Side-chain swaps in a minibinder against bacteriohemerythrin

The starting design was a 90-residue minibinder that laid its third and fourth helices against a helical face of an archaeal bacteriohemerythrin. Nothing was tested at the bench: all structures and effects on binding were model predictions.

Target: MSVRIVEIDEQHKGWLELVNYLYHSMRDGRSQEALALALKEMVDYSNNHFATEERLMKKYHYPHLELHRNEHESFRAKVRGYVENYNKENMVLAMDVVQFMSTWILNHIRTVDKGYSNYLIDKGIIRR

Starting binder: DKTLKEKIDELAKKIGGPEADKAKDILEKIVDDIENPDGDKDKAIDNALAGLFKARDIVEESGDMSDEIDDKYLKIFIEILQLLFMLALQ

Here is the predicted structure of the unmutated complex.
């Protein structure tokens, strides 16, 4: 049984749409604009997602909230590195960003899903 | 439309050579593992993500990533990613 909040599920769909947008823009020869927009949208998406998670973890007193905040800051630092190393002509960087963001978010979902869902179930806040 | 394995075959044919065969084998194994995770979804996802990085490295090392090769690989990558998201959310 999924224990994910509808807002988080919609955020995951938005992530896939952003990947598709970057792909199509690269084919149309607008990769410089698409990469800049994708980086901005990835930052905005991640910040909104992190805020949702942290708000819920704080609301329900999840003991590993600070660990997740540290993971969120590590992600922000990596994205900042990509933004600082942005090269308007570098298509390899666009694929690196897409692959990193996709891998990170998948692993983050799996971590949050397991730990937080089990916590809520153990506390009787949600059902299995 | 074309199956994911048919798309992988077309990518391998465009790249050509033994490096393309390695990338094809990796990507096909990812598809097989996703469809039949053998009761361990986390392991299938971990292996798939590692395989995607390895396959990309092979594609990059085998030559210039032409617009056509980039297009074919990205379509496969997106489709596999969607399958991984579905598997992770089950």
């Amino acid at each position: 049984m999924s224990v994910r909040i509808v807002e988080i599920d919609e955020q995951h769909k938005g992530w896939l749409e952003l990947v598709n947008y970057l792909y199509h823009s690269m084919r149309d020869g607008r990769s410089q604009e698409a990469l800049a927009l994708a980086l901005k949208e990835m930052v905005d998406y991640s910040n909104n997602h992190f805020a949702t998670e942290e708000r819920l973890m704080k609301k329900y007193h999840y003991p590993h909230l600070e660990l997740h905040r540290n993971e969120h800051e590590s992600f922000r630092a990596k994205v900042r590195g990509y933004v600082e190393n942005y090269n308007k002509e570098n298509m390899v960087l666009a694929m690196d960003v897409v692959q990193f963001m996709s891998t990170w978010i998948l692993n983050h979902i799996r971590t949050v899903d397991k730990g937080y869902s089990n916590y809520l179930i153990d506390k009787g806040i949600i059902r299995r | 439309d074309k199956t994911l394995k048919e798309k992988i075959d077309e990518l391998a044919k465009k790249i050509g050579g033994p490096e393309a065969d390695k990338a094809k084998d990796i990507l096909e194994k990812i598809v097989d593992d996703i469809e039949n995770p053998d009761g361990d979804k986390d392991k299938a996802i971990d292996n798939a993500l590692a395989g995607l990085f390895k396959a990309r490295d092979i594609v990059e090392e085998s030559g210039d990533m032409s617009d056509e090769i980039d297009d074919k690989y990205l379509k496969i990558f997106i489709e596999i990613l969607q399958l991984l998201f579905m598997l992770a959310l089950q």

From helix 3, the binder's Asp42 and Asp46 formed salt bridges with target Arg110, while its Phe53 and Arg56 met target Gln99. Helix 4 set a hydrophobic row against the target's Leu16, Val19, Tyr23 and Leu106, and its Asp71 paired with target Arg27. Each mutant was compared with the current lead, initially this design.

The first mutant changed isoleucine 78 to tyrosine, and the model suggested it might well bind less tightly. Ile78 had rested on target Val19. No reliable pose emerged with the larger ring, so the cause remained unclear.

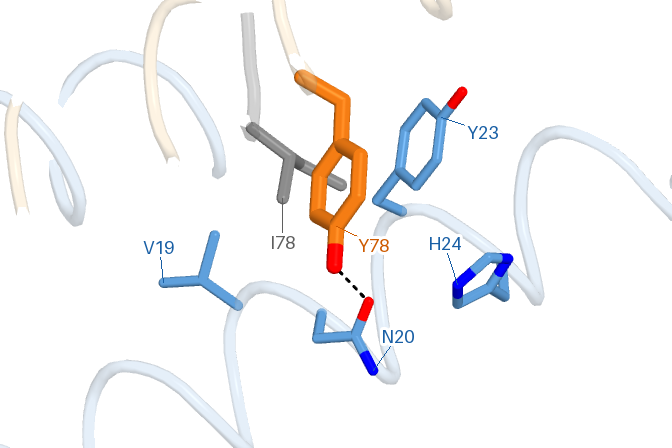
Isoleucine 78 to tyrosine near target Val19, Asn20 and Tyr23, with the old side chain gray, the new one orange and target residues blue. In every panel, a dashed line is a polar contact in that particular model; the text counts only contacts that most of the models share.

Swapping leucine 49 to threonine was predicted to be detrimental to binding. Leu49 had leaned on target Leu106. The mutant could not be placed with confidence, but threonine may have been too short to reach that residue.

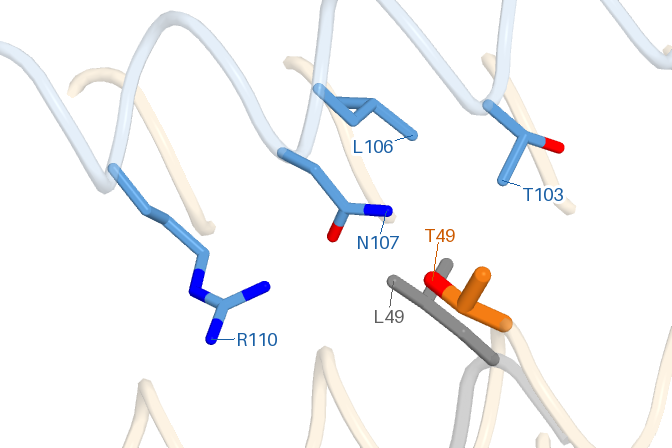
Leucine 49 to threonine near target Thr103 and Leu106.

With arginine 56 to valine and leucine 81 to valine, the binder was expected to be a looser partner. Arg56 had touched target Met95 and hydrogen-bonded to Gln99, while Leu81 had covered target Leu16 and Ser102. The new pose was uncertain, and either shortening could have been responsible.

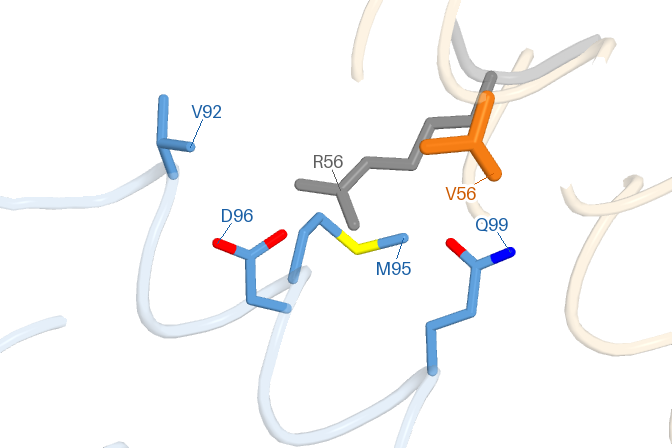
Arginine 56 to valine, overlaid on the earlier pose, near target Met95 and Gln99.

A mutant combining aspartate 46 to serine with leucine 49 to asparagine was also predicted to bind less tightly. It gave no dependable pose. Serine lacked the charge that had paired with target Arg110, and asparagine offered less reach toward target Leu106, so either might have mattered.

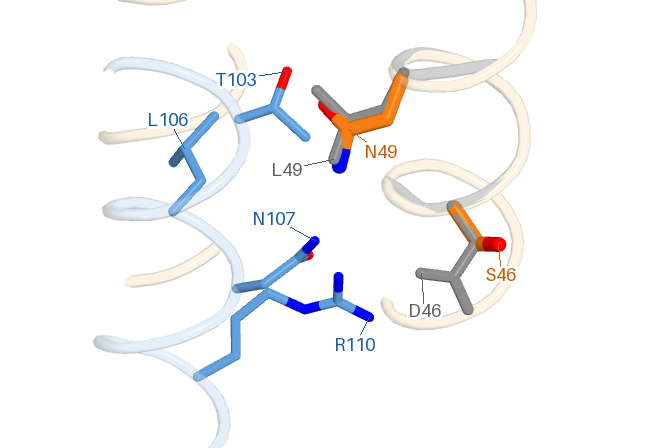
Aspartate 46 to serine and leucine 49 to asparagine, overlaid on the earlier pose, near target Leu106 and Arg110.

Changing leucine 84 to asparagine was computed to harm binding. Leu84 had also packed against target Leu106. The model found no convincing arrangement, plausibly because a small polar amide makes a poor neighbor for leucine.

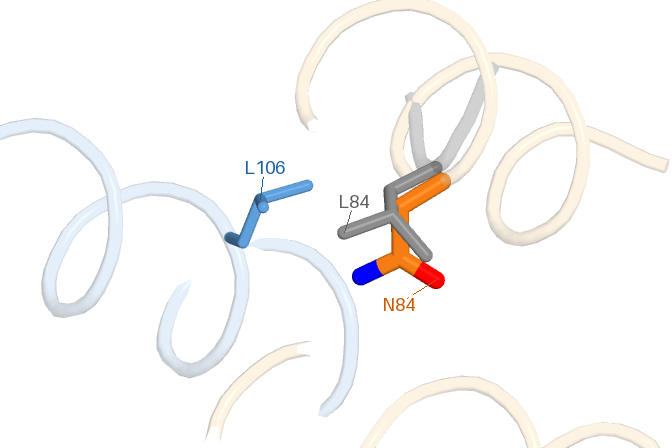
Leucine 84 to asparagine, overlaid on the earlier pose, beside target Leu106.

Swapping leucine 89 to isoleucine made a looser predicted partner. Leu89 had only grazed target Ile109, and the mutant's placement was uncertain. So faint a contact did not explain the result.

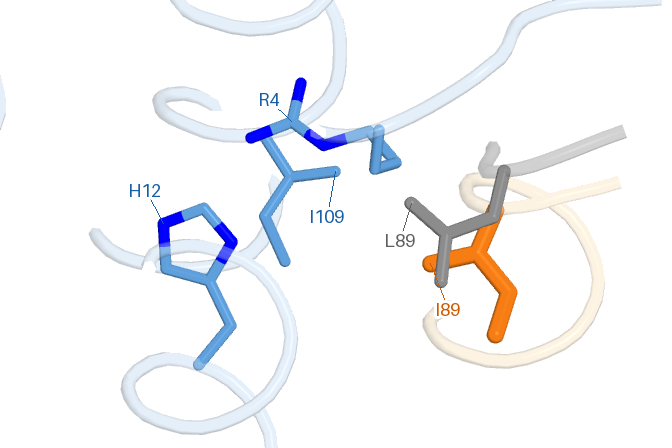
Leucine 89 to isoleucine near target His12 and Ile109.

The next mutant paired isoleucine 78 to tyrosine with leucine 81 to phenylalanine, and was predicted to bind far more tightly. Tyr78 lay against target Asn20 and Tyr23, hydrogen-bonding to Asn20. Phe81 kept leucine's contacts with target Leu16 and Ser102 and extended to Ile105.

Since Tyr78 alone had fared worse, Phe81 made the difference in that setting, perhaps by filling the hydrophobic patch and steadying the helix. Phe81 was not tried alone, so the tyrosine's share remained unknown. Both swaps entered the current lead.

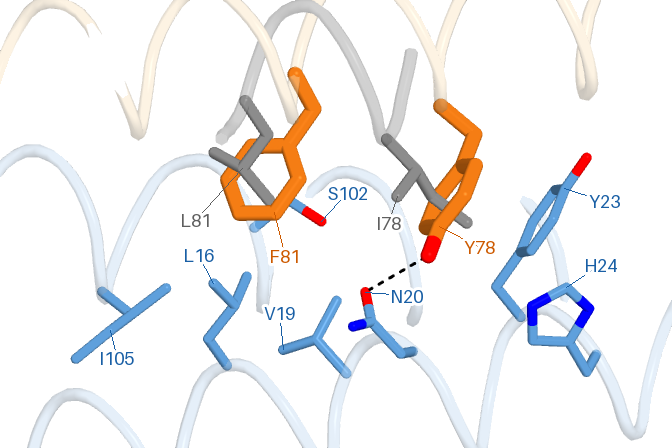
Isoleucine 78 to tyrosine and leucine 81 to phenylalanine among target Leu16, Asn20, Tyr23 and Ile105.

Together, phenylalanine 81 to glutamate and alanine 88 to glutamate were predicted to be highly detrimental. The binder shifted on the target. Glu81 left the hydrophobic patch and merely brushed target Met26, while position 88, formerly against target Arg110, ended up near the like charge of target Asp28. The cost of burying an acid at 81 could have driven the move, though the swaps were not separated.

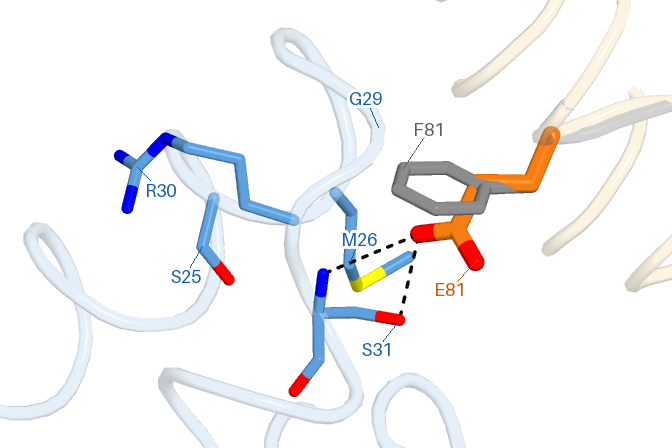
Phenylalanine 81 to glutamate, with the old binder overlaid on the new pose, near target Met26 and Arg30.

Given the swap of aspartate 42 to proline, the binder was expected to be a much looser partner. Asp42 had formed salt bridges with target Arg110 and Lys114, plus a hydrogen bond to Arg110 involving the backbone. Proline, which has neither a charge nor a backbone NH, scarcely reached Arg110. This end of helix 3 appeared to be an important polar anchor.

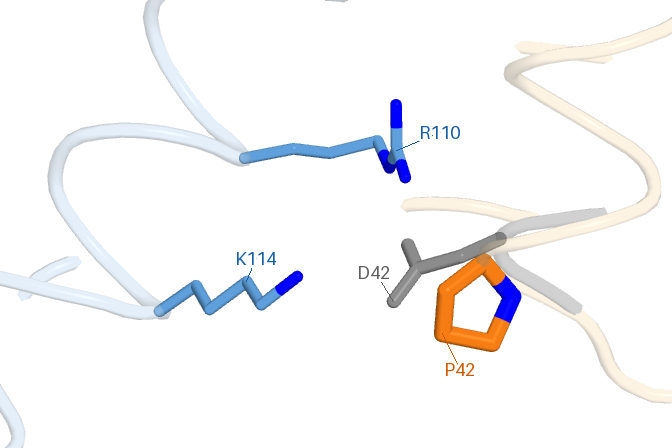
Aspartate 42 to proline beside target Arg110 and Lys114.

The aspartate 70 to phenylalanine mutant might well bind more tightly, according to the model. Asp70 had sat against target Met95, whereas the ring reached both Met91 and Met95. Flexible, nonpolar methionines probably suited an aromatic neighbor better than a carboxylate. Phe70 joined the current lead.

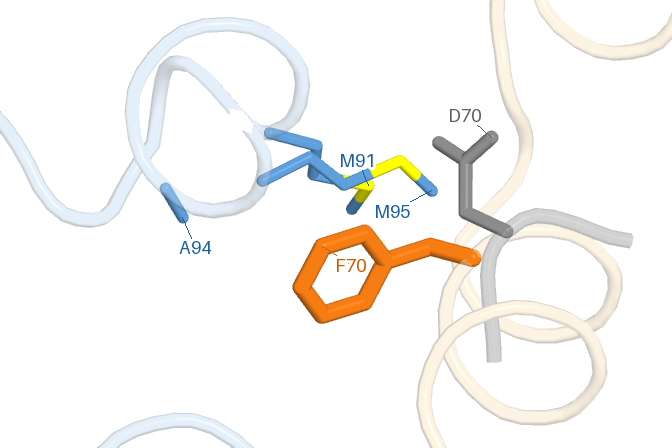
Aspartate 70 to phenylalanine near target Met91 and Met95.

Combining lysine 75 to aspartate with phenylalanine 77 to tyrosine was predicted to benefit binding. Lys75 had held a positive charge beside target Arg27; Asp75 formed a salt bridge there and hydrogen-bonded to target Tyr23. Tyr77 kept the old ring's packing on target Val98 and Gln99, reached Met95, and now hydrogen-bonded to Ser102. Both swaps made chemical sense, but neither could be credited separately. The pair was carried forward.

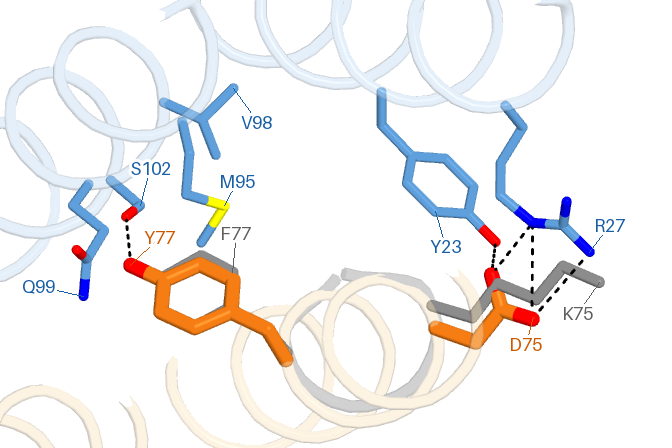
Lysine 75 to aspartate and phenylalanine 77 to tyrosine near target Tyr23, Arg27, Met95 and Ser102.

Changing aspartate 71 to methionine gave a looser predicted partner. The salt bridge to target Arg27 disappeared, leaving only glancing contacts with target Met26, Arg27 and Met91. Unlike neighboring position 70, this site seemed to need its charge.

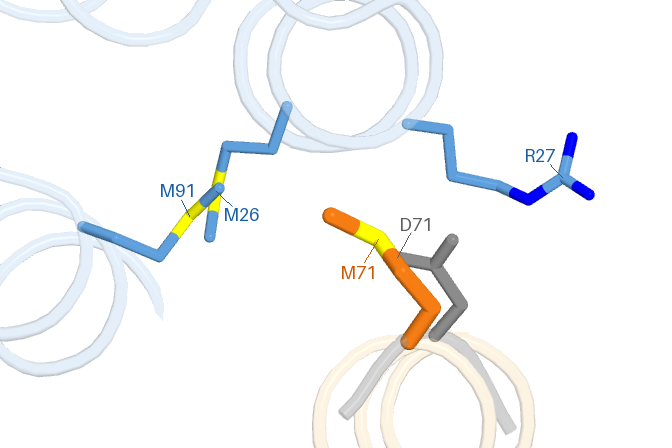
Aspartate 71 to methionine near target Met26, Arg27 and Met91.

A mutant with phenylalanine 53 to valine and phenylalanine 81 to histidine was expected to bind far less tightly. Val53 all but lost touch with target Gln99. His81 hydrogen-bonded to the backbone of target Ser102 but gave up the packing on Leu16, Val19, Ile105 and Leu106. The new bond apparently could not repay the surface lost across the two positions.

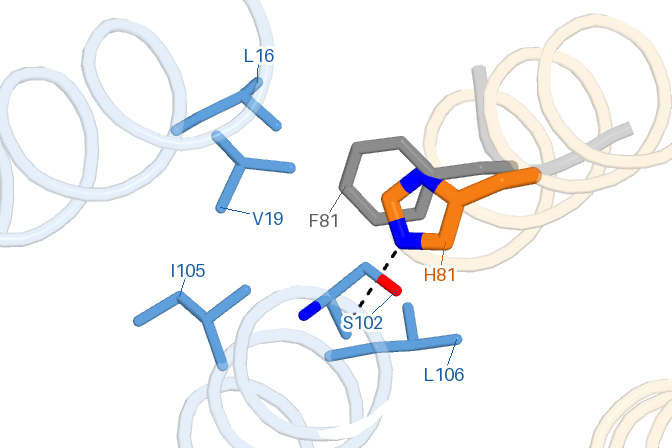
Phenylalanine 81 to histidine among target Leu16, Val19, Ser102, Ile105 and Leu106.

For predicted binding, glutamate 61 to aspartate was roughly neutral. Neither residue made lasting contact with the target, and the charge was unchanged. The current lead stayed as it was.

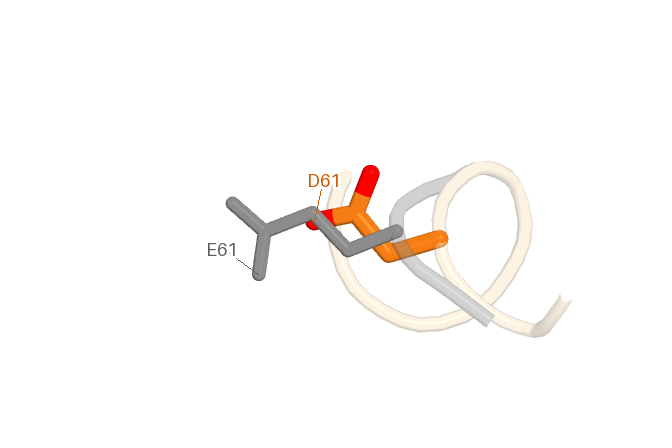
Glutamate 61 to aspartate, with no target residue close enough to draw.

With alanine 44 to isoleucine and leucine 49 to glutamine, the binder was expected to be an essentially unchanged partner. Position 44 had no steady contact before or after. Gln49 lost target Thr103 but still lay on Leu106 and hydrogen-bonded to Asn107. Glutamine's length may have preserved what threonine and asparagine could not, although those were tried in an earlier design. Neither swap was kept.

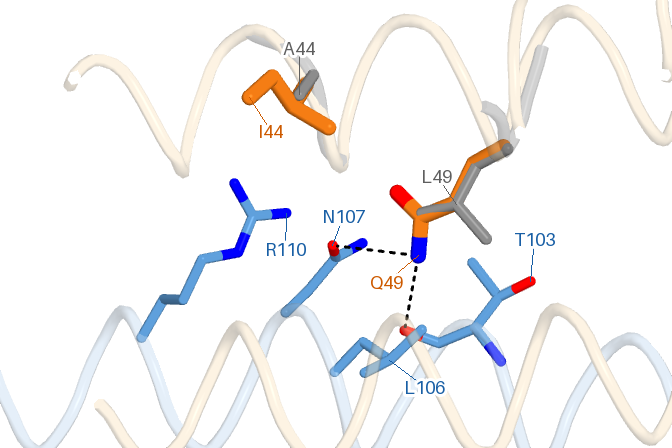
Alanine 44 to isoleucine and leucine 49 to glutamine, with target Thr103, Leu106 and Asn107.

A mutant carrying aspartate 71 to glutamate and phenylalanine 85 to leucine was predicted to bind less tightly. Glu71 preserved the salt bridge to target Arg27, while Leu85 kept target Leu16 but lost Leu106 and Ile109. That pointed to the missing ring, though no single swap confirmed it.

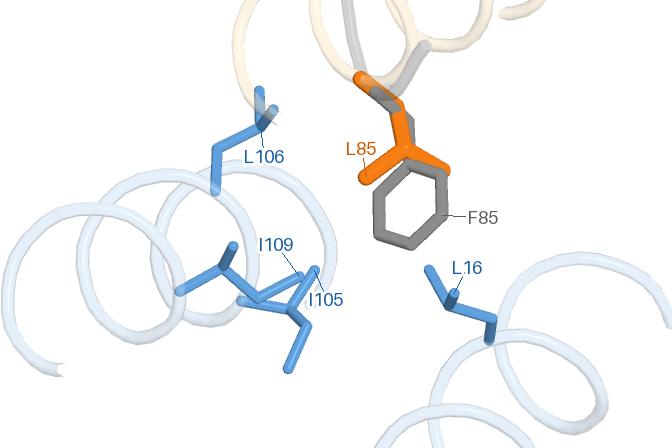
Phenylalanine 85 to leucine near target Leu16, Leu106 and Ile109.

The best design overall therefore carried Phe70, Asp75, Tyr77, Tyr78 and Phe81, all new on helix 4. Its interface was modelled with confidence, and it was predicted to bind far better than the start.

Final binder: DKTLKEKIDELAKKIGGPEADKAKDILEKIVDDIENPDGDKDKAIDNALAGLFKARDIVEESGDMSDEIFDKYLDIYYEIFQLLFMLALQ

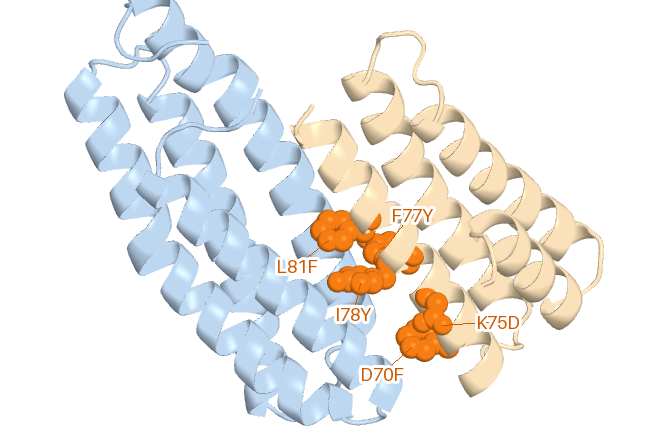
The final complex, with the target pale blue, the binder pale orange and the changed side chains as orange spheres.

For this target, the predictions favored a hydrophobic center with acidic flanks. The center called for phenylalanines at binder positions 81 and 85 and leucine at 84, together covering target Leu16, Val19, Ile105, Leu106 and Ile109, with a side chain at 49 long enough to reach Leu106. Phenylalanine at 70 suited the target's methionines. Tyrosines at 77 and 78 added hydrogen bonds to target Ser102 and Asn20, though Tyr78 was favored only alongside Phe81. The binder's Phe53 and Arg56 remained against target Gln99.

On the flanks, the predictions favored acids at binder positions 42 and 46, facing target Arg110 and Lys114, and at 71 and 75, facing target Arg27. They argued against removing those charges, placing proline at 42, shrinking central side chains, or putting polar residues at 81 or 84.